# Variants of a minibinder against ThiS

The starting design is an 88-residue minibinder that lays helices 4 and 5 across the strands and adjoining loops of the bacterial sulfur carrier protein ThiS. All structures and binding effects here are computational predictions, not measurements.

Target sequence: MLRIVINGESREVREGTTVADLVAQLGLRREHVAVELDREIVPRAEHEARVLQDGSTLEIVTFVGGG

Starting design: SPRETAESGLRELGFSEEERAALRRGVPERLREVERLLREEGGERAARRSLREFLSVAARIIFARARDERGLELALTVIFAMLRMLLQ

Computed backbone of the complex, before any changes:
């Protein structure tokens, strides 16, 4: 289990979790989110390949209501 | 600076001076509302919702102007610059 911070709140995820996996686990649609990982913007094309690391900090912005 | 980054990106995306000025005024207005809500008992949740609502609306407007991969990159840059302005 990894410990990460999403929008300022701590959460645990399994080792090997990608940004795409996380977005899906949060119940968000990939076409409606913008993601920044450790102060680096992650383009949508990279979501499936970008693996989270212990201590990662993410900011996720949704641009369709319901967040 | 986040402010300069947001302004530059909005200009390149084709936002008019009037549209950019409206967004510039929206940030401090939203921050005042967030500060007010934080003074209320249990207001942290309402304040967080208010902040994310503003960003969600702004992001939708900004992404609507993106026409290609360059525009998508600019839109992402602007959105996170605005996030930095709101978080200080």
């Amino acid at each position: 289990m990894l410990r990460i911070v999403i929008n300022g709140e701590s959460r645990e995820v399994r080792e090997g979790t990608t940004v795409a996996d996380l977005v899906a686990q949060l119940g968000l649609r990939r076409e409606h989110v913008a993601v920044e990982l450790d102060r680096e913007i992650v383009p949508r094309a990279e979501h499936e390949a970008r693996v989270l690391q212990d201590g990662s900090t993410l900011e996720i912005v949704t641009f369709v209501g319901g967040g | 600076s986040p402010r300069e980054t947001a302004e530059s990106g909005l200009r390149e995306l084709g936002f008019s001076e009037e549209e950019r000025a409206a967004l510039r005024r929206g940030v401090p207005e939203r921050l005042r509302e967030v500060e007010r809500l934080l003074r209320e008992e249990g207001g942290e949740r309402a304040a967080r919702r208010s902040l994310r609502e503003f960003l969600s609306v702004a992001a939708r407007i900004i992404f609507a102007r993106a026409r290609d991969e360059r525009g998508l990159e600019l839109a992402l840059t602007v959105i996170f610059a605005m996030l930095r302005m709101l978080l200080q």

On helix 4, binder R52 contacts target N7 and E59, L55 rests on target V61, and S56 hydrogen bonds to the backbone of target T62. Binder A59 and F63 meet the target's own F63. On helix 5, binder L76, I79, F80 and L83 cover a surface that includes target A34, I41, E59 and V61, while binder R84 pairs with target E36.

Each candidate is built on and compared with the template, the best design so far.

## L72->E

Upon L72->E, the complex is predicted to form far more readily. The leucine, on helix 5, has no lasting contact with the target, whereas glutamate makes a salt bridge with target R44. The gain probably comes from giving an idle position a charge that complements its neighbor. This candidate becomes the template.

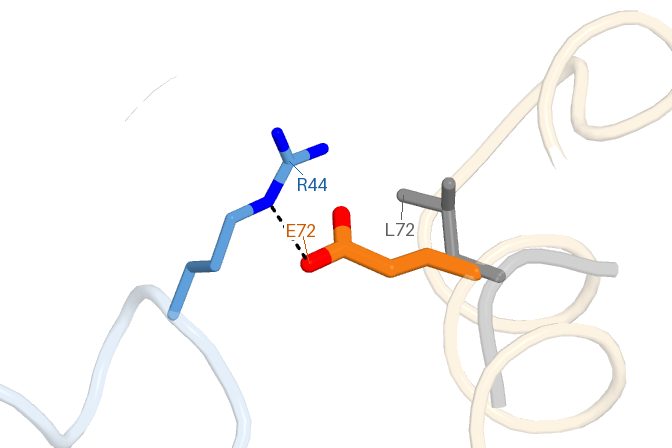
L72->E beside target R44, with the old side chain in gray, the new one in orange and target residues in blue. These views use one predicted model apiece and draw its polar contacts as dashes; the discussion ignores those that don't recur across predictions.

## R84->I

Computationally, the binder carrying R84->I binds much less favorably than the template. The helix 5 arginine pairs with target E36, though it also lies near the positive target R39. With isoleucine, the binder has no reliable placement, suggesting that the salt bridge is worth more than any relief from repulsion. R84 stays.

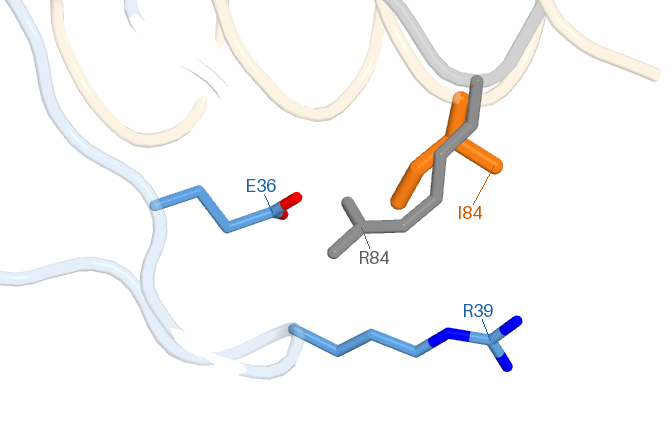
R84->I with target E36 and R39.

## F80->R

The computed result for F80->R is far weaker binding. From helix 5, the phenylalanine spreads over target A34, V35, E36, I41, E59 and V61. Arginine would bring a flexible, charged chain to a patch suited to a flat nonpolar ring, which may be why no convincing complex emerges. The change is dropped.

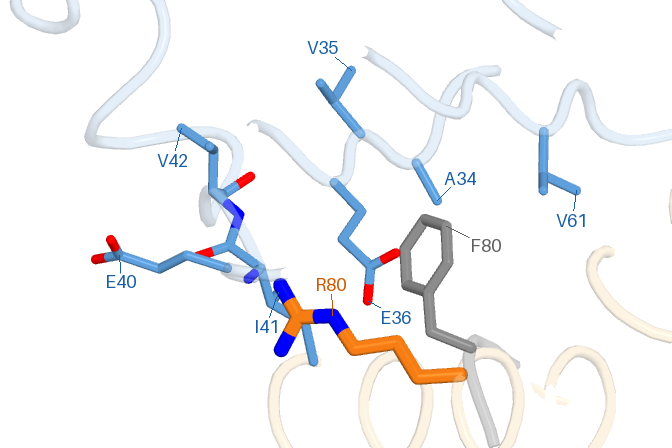
F80->R laid onto the template's pose, near target A34, V35, E36, I41 and V61.

## S56->Y + F63->E

Upon S56->Y + F63->E, the modelled complex forms far less readily. On helix 4 of the template, S56 bonds to the backbone of target T62 and touches target V64, while binder F63 lies against target R44 and F63. The candidate's position is uncertain. Tyrosine may crowd the backbone, and glutamate may suit the target's aromatic ring poorly, but the two effects cannot be separated. Neither change is kept.

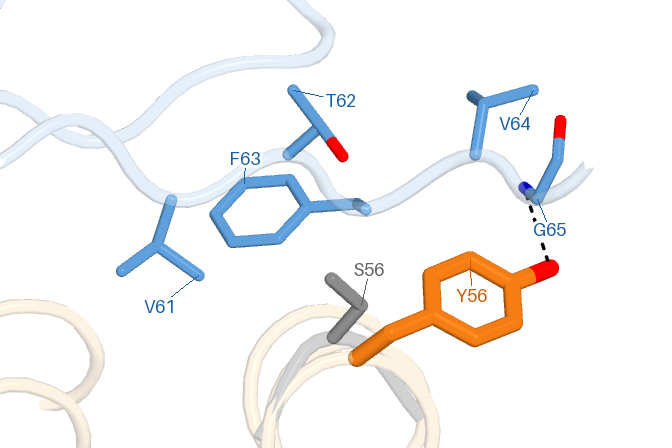
S56->Y with target V61, T62, F63, V64 and G65.

## L76->F

The binder carrying L76->F is predicted to bind comparably to the template. This helix 5 leucine sits on target A34 and I41. Phenylalanine keeps both and also reaches target R44 and F63, while binder R84 settles against target R39. There appears to be room for a ring, but the extra contact brings no clear benefit, so L76 stays.

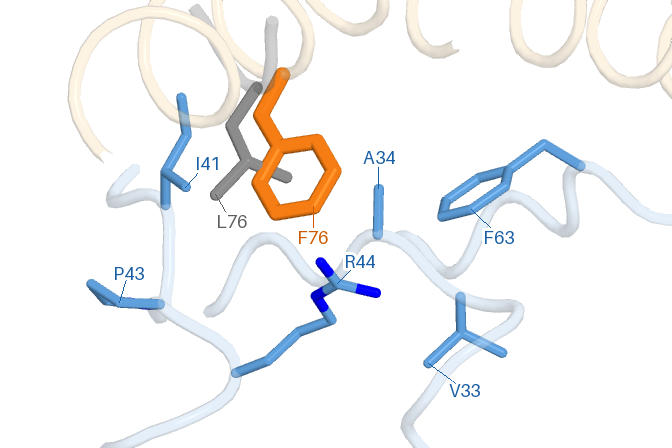
L76->F among target A34, I41, P43, R44 and F63.

## R84->P

For R84->P, the calculation gives much weaker binding. Proline cannot replace the salt bridge to target E36, and no dependable bound arrangement is found. It may also distort helix 5, although the similar result with isoleucine points to the lost arginine as the shared cause. The template is unchanged.

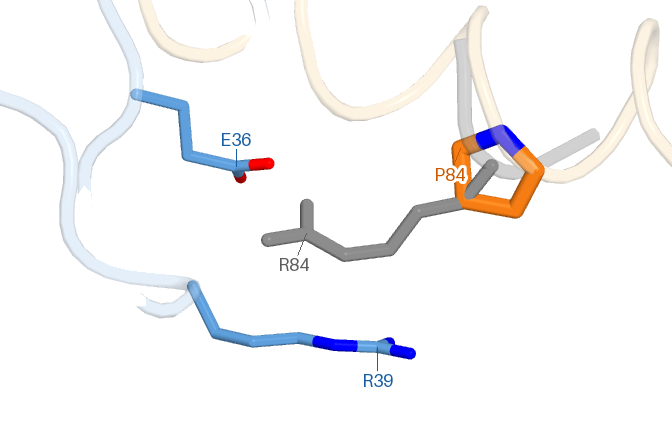
R84->P with target E36 and R39.

## F80->D

Upon F80->D, the complex is expected to form far less readily. Aspartate is too short to cover the ring's footprint from target A34 to V61, and it would put a negative charge near target E36 and E59. Either could explain why the binder finds no settled position. F80 is retained.

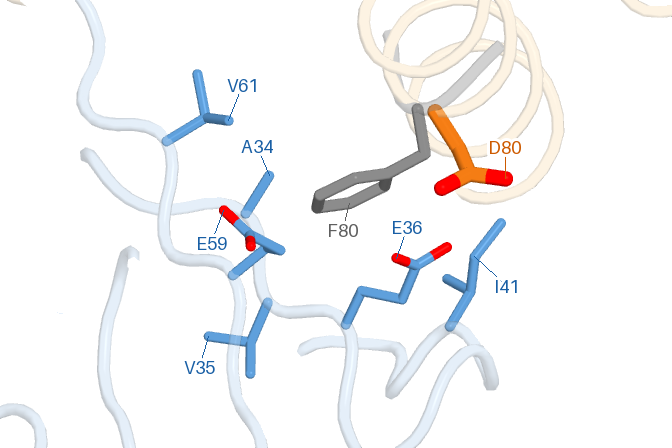
F80->D laid onto the template's pose, near target A34, E36, I41, E59 and V61.

## L87->K

Computationally, the L87->K binder binds about as well as the template. Near the end of helix 5, leucine only grazes target E59, and lysine turns that into a salt bridge. A charge pair at the rim may gain little over contact with water, especially as binder R52 already pairs with that glutamate. The change is not carried forward.

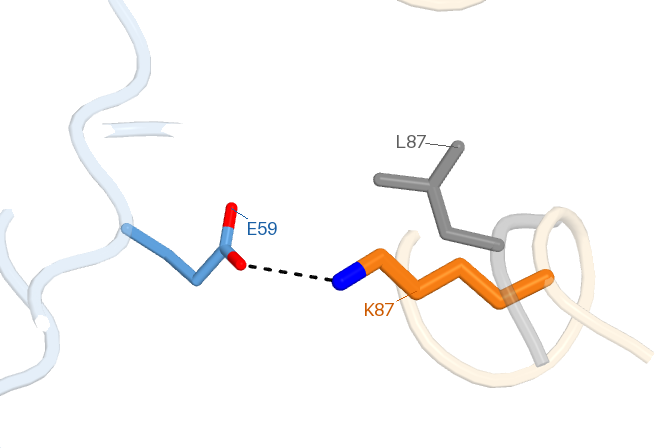
L87->K with target E59.

## L76->Y + L83->H

The prediction for L76->Y + L83->H is far weaker binding. These helix 5 leucines provide nonpolar contact, L76 with target A34 and I41, and L83 with target E59. The candidate cannot be placed with confidence. Since phenylalanine is tolerated at 76, a ring alone is an unlikely cause, leaving the tyrosine hydroxyl, the histidine or both as suspects. Both leucines stay.

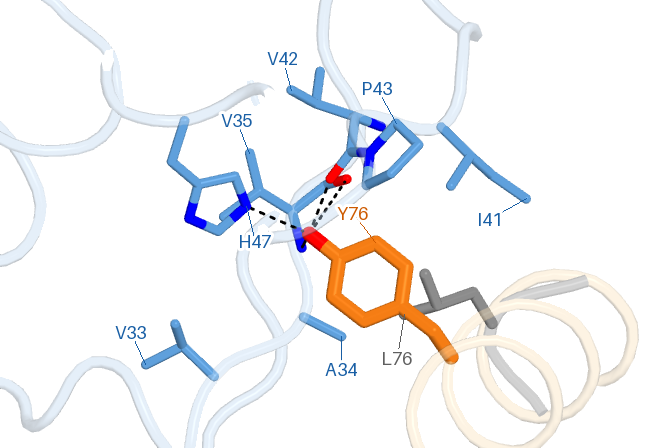
L76->Y among target V33, A34, I41, P43 and H47.

## F80->L

Upon F80->L, the predicted complex forms much less readily. Leucine preserves the nonpolar character facing target A34, V35, I41 and V61, yet gives no well-defined complex. Hydrophobicity alone seems insufficient here, and the breadth of the ring probably matters. The template keeps F80.

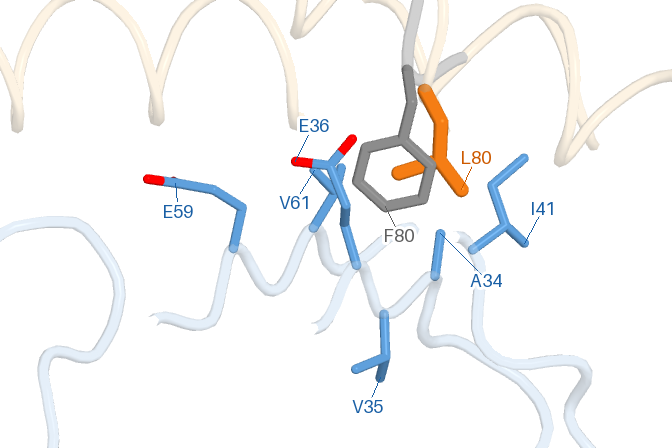
F80->L with target A34, V35, E36, I41, E59 and V61.

## L55->W

The binder carrying L55->W is computed to bind far less favorably than the template. Leucine on helix 4 fits against target V61, while the tryptophan candidate has no trustworthy placement. The much larger side chain may hold the helix away from the target strand. The change is dropped.

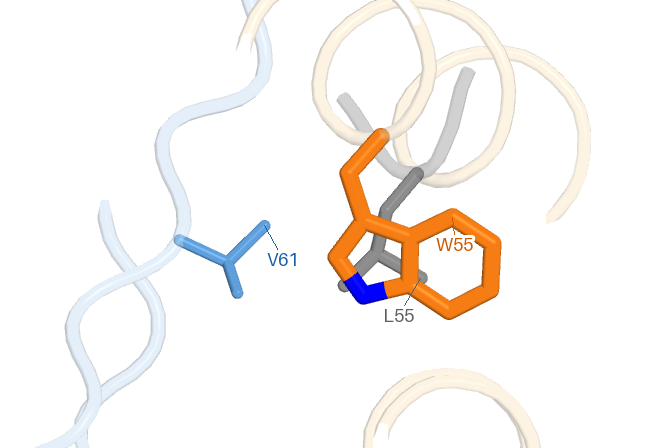
L55->W with target V61.

## L55->E

Modelling L55->E gives far weaker binding. A carboxylate replaces the nonpolar group next to target V61, and the binder's position becomes uncertain. Together with the tryptophan result, this suggests that the site favors a moderately sized nonpolar residue, whether for contact or for the binder's own fold. L55 stays.

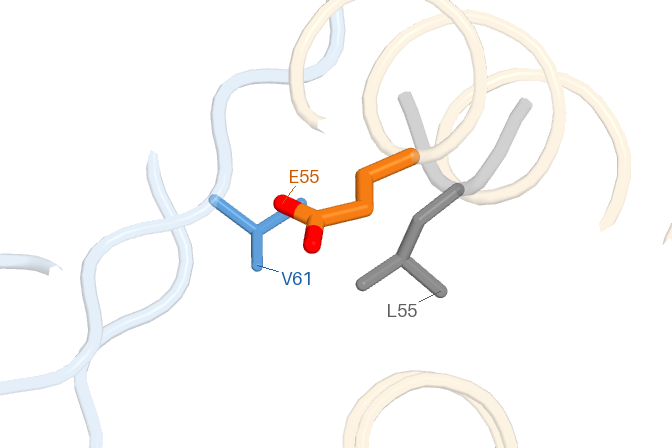
L55->E with target V61.

## F80->M

Upon F80->M, the complex is predicted to form far less readily. Methionine is long and adaptable, but yields no credible fit on the patch around target A34 and V61. Like arginine, aspartate and leucine, it lacks a rigid aromatic face, the likeliest common explanation. F80 is retained.

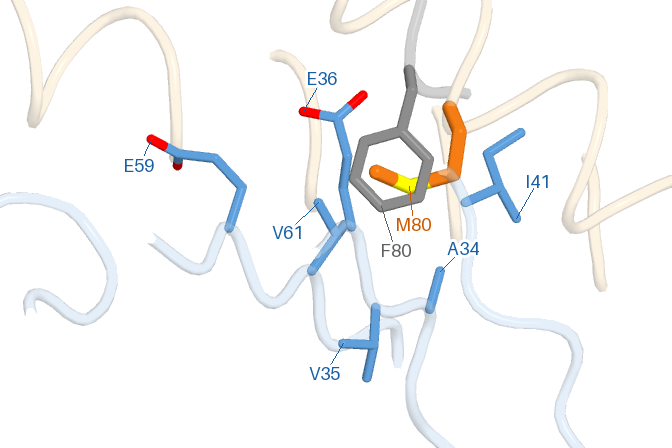
F80->M with target A34, V35, E36, I41, E59 and V61.

## A59->G + L83->H

Computationally, the binder carrying A59->G + L83->H binds much less favorably than the template. Glycine removes the methyl group touching target F63 and may loosen helix 4. Histidine replaces the leucine lying along target E59. No reliable complex results. Both candidates containing L83->H fare badly, which casts suspicion on it, but neither tests it alone. Both changes are dropped.

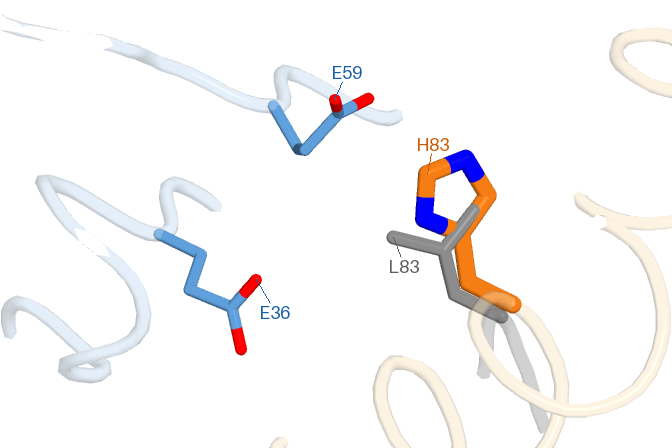
L83->H with target E36 and E59.

## R52->A

The computed effect of R52->A is weaker binding. The helix 4 arginine leans on target N7 and forms a salt bridge with target E59, whereas alanine makes no consistent contact. Losing those interactions plausibly explains the cost, which is clear but smaller than that of replacing binder R84. R52 stays.

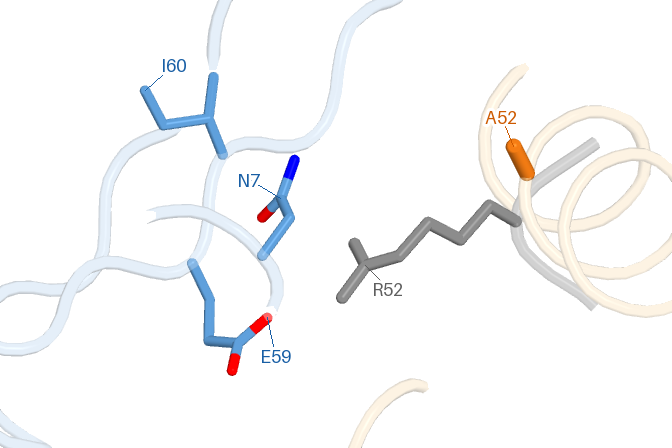
R52->A with target N7, E59 and I60.

## R60->S

Upon R60->S, the modelled complex forms more readily. In the template, this helix 4 arginine touches target V64 and hydrogen bonds to its backbone. Serine keeps only the hydrogen bond, so the contacts do not explain the gain. A short side chain may simply cost less to hold in place. This candidate becomes the template, with E72 and S60.

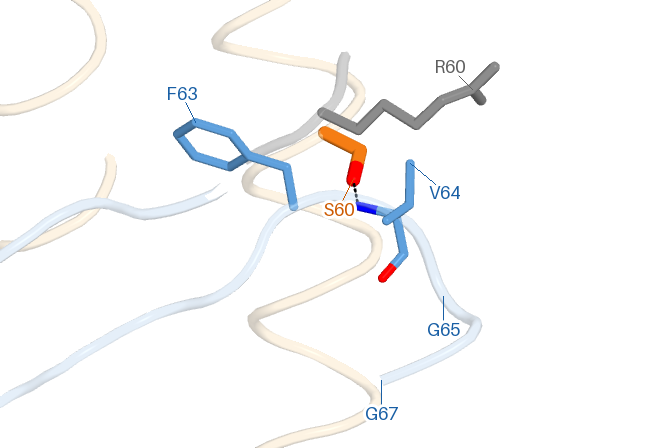
R60->S with target F63, V64, G65 and G67.

## F63->M

The binder carrying F63->M is predicted to bind more favorably than the template. Binder F63 touches target R44 and F63, and methionine keeps only the latter contact. Nearby, binder S60 now also rests against target V64. The more flexible side chain may let helix 4 sit more snugly along this loop. M63 joins the template.

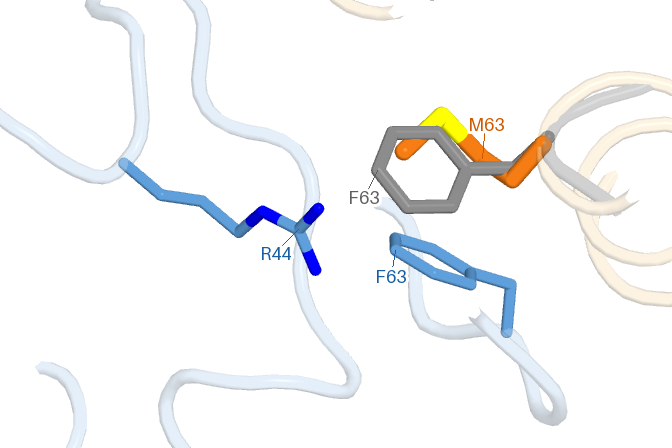
Binder F63->M with target R44 and F63.

## L51->A + E73->R

For L51->A + E73->R, the calculation gives far tighter binding. Position 51, on helix 4, has no persistent target contact before or after. On helix 5, E73 has none either, but arginine lies across target I41 and P43 and forms a salt bridge with target E46.

Contacts also shift elsewhere. Binder R45 gains a salt bridge with target E9, and binder R48 meets target N7. Meanwhile, binder R52 loses its bridge to target E59, L55 leaves target V61, and F80 leaves target I41. The charge reversal is the most direct explanation, but the smaller alanine could help helix 4 resettle, so neither gets sole credit. Both are kept.

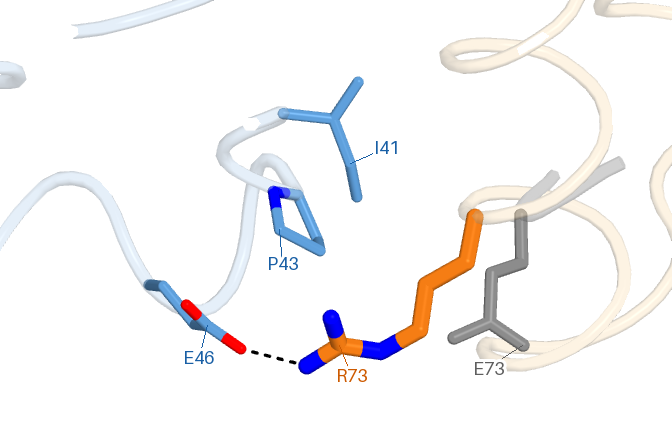
E73->R with target I41, P43 and E46.

## L51->A + R60->S + F63->M + L72->E + E73->R

The best design overall combines these five changes. It is predicted to bind far better than the starting design, and its interface is modelled with confidence.

Final design: SPRETAESGLRELGFSEEERAALRRGVPERLREVERLLREEGGERAARRSAREFLSVAASIIMARARDERGERLALTVIFAMLRMLLQ

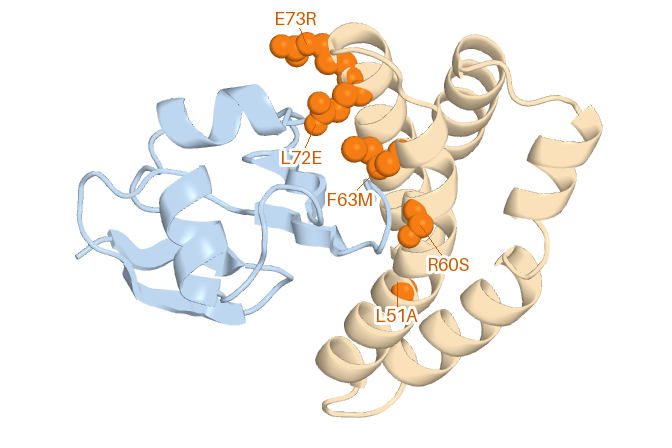
The whole final complex, with the target in pale blue, the binder in pale orange and side chains that differ from the start as orange spheres.

## What ThiS wants from a binder

The predictions favor a nonpolar center built around binder F80, whose ring covers the target strands. Binder L76, I79 and L83 surround it, and position 76 also accepts phenylalanine. Leucine is favored at 55, although its direct contact is absent from the final design. Along the target's T62 to V64 stretch, the best design uses serines at 56 and 60 for backbone hydrogen bonds, with A59 and a flexible M63 against target F63.

Around this center, the predictions favor complementary charges: binder E72 with target R44, binder R84 with target E36 and, on the evidence of a paired change, binder R73 with target E46. Binder arginines 45, 48 and 52 serve the region of target E9, N7 and E59.

The changes to avoid are nonaromatic replacements at 80, great bulk or negative charge at 55, and loss of the arginine at 84 or, less severely, 52. The pairs containing S56->Y or L83->H are also disfavored, though individual blame is unresolved. More contact does not guarantee better predicted binding, as L76->F and L87->K show.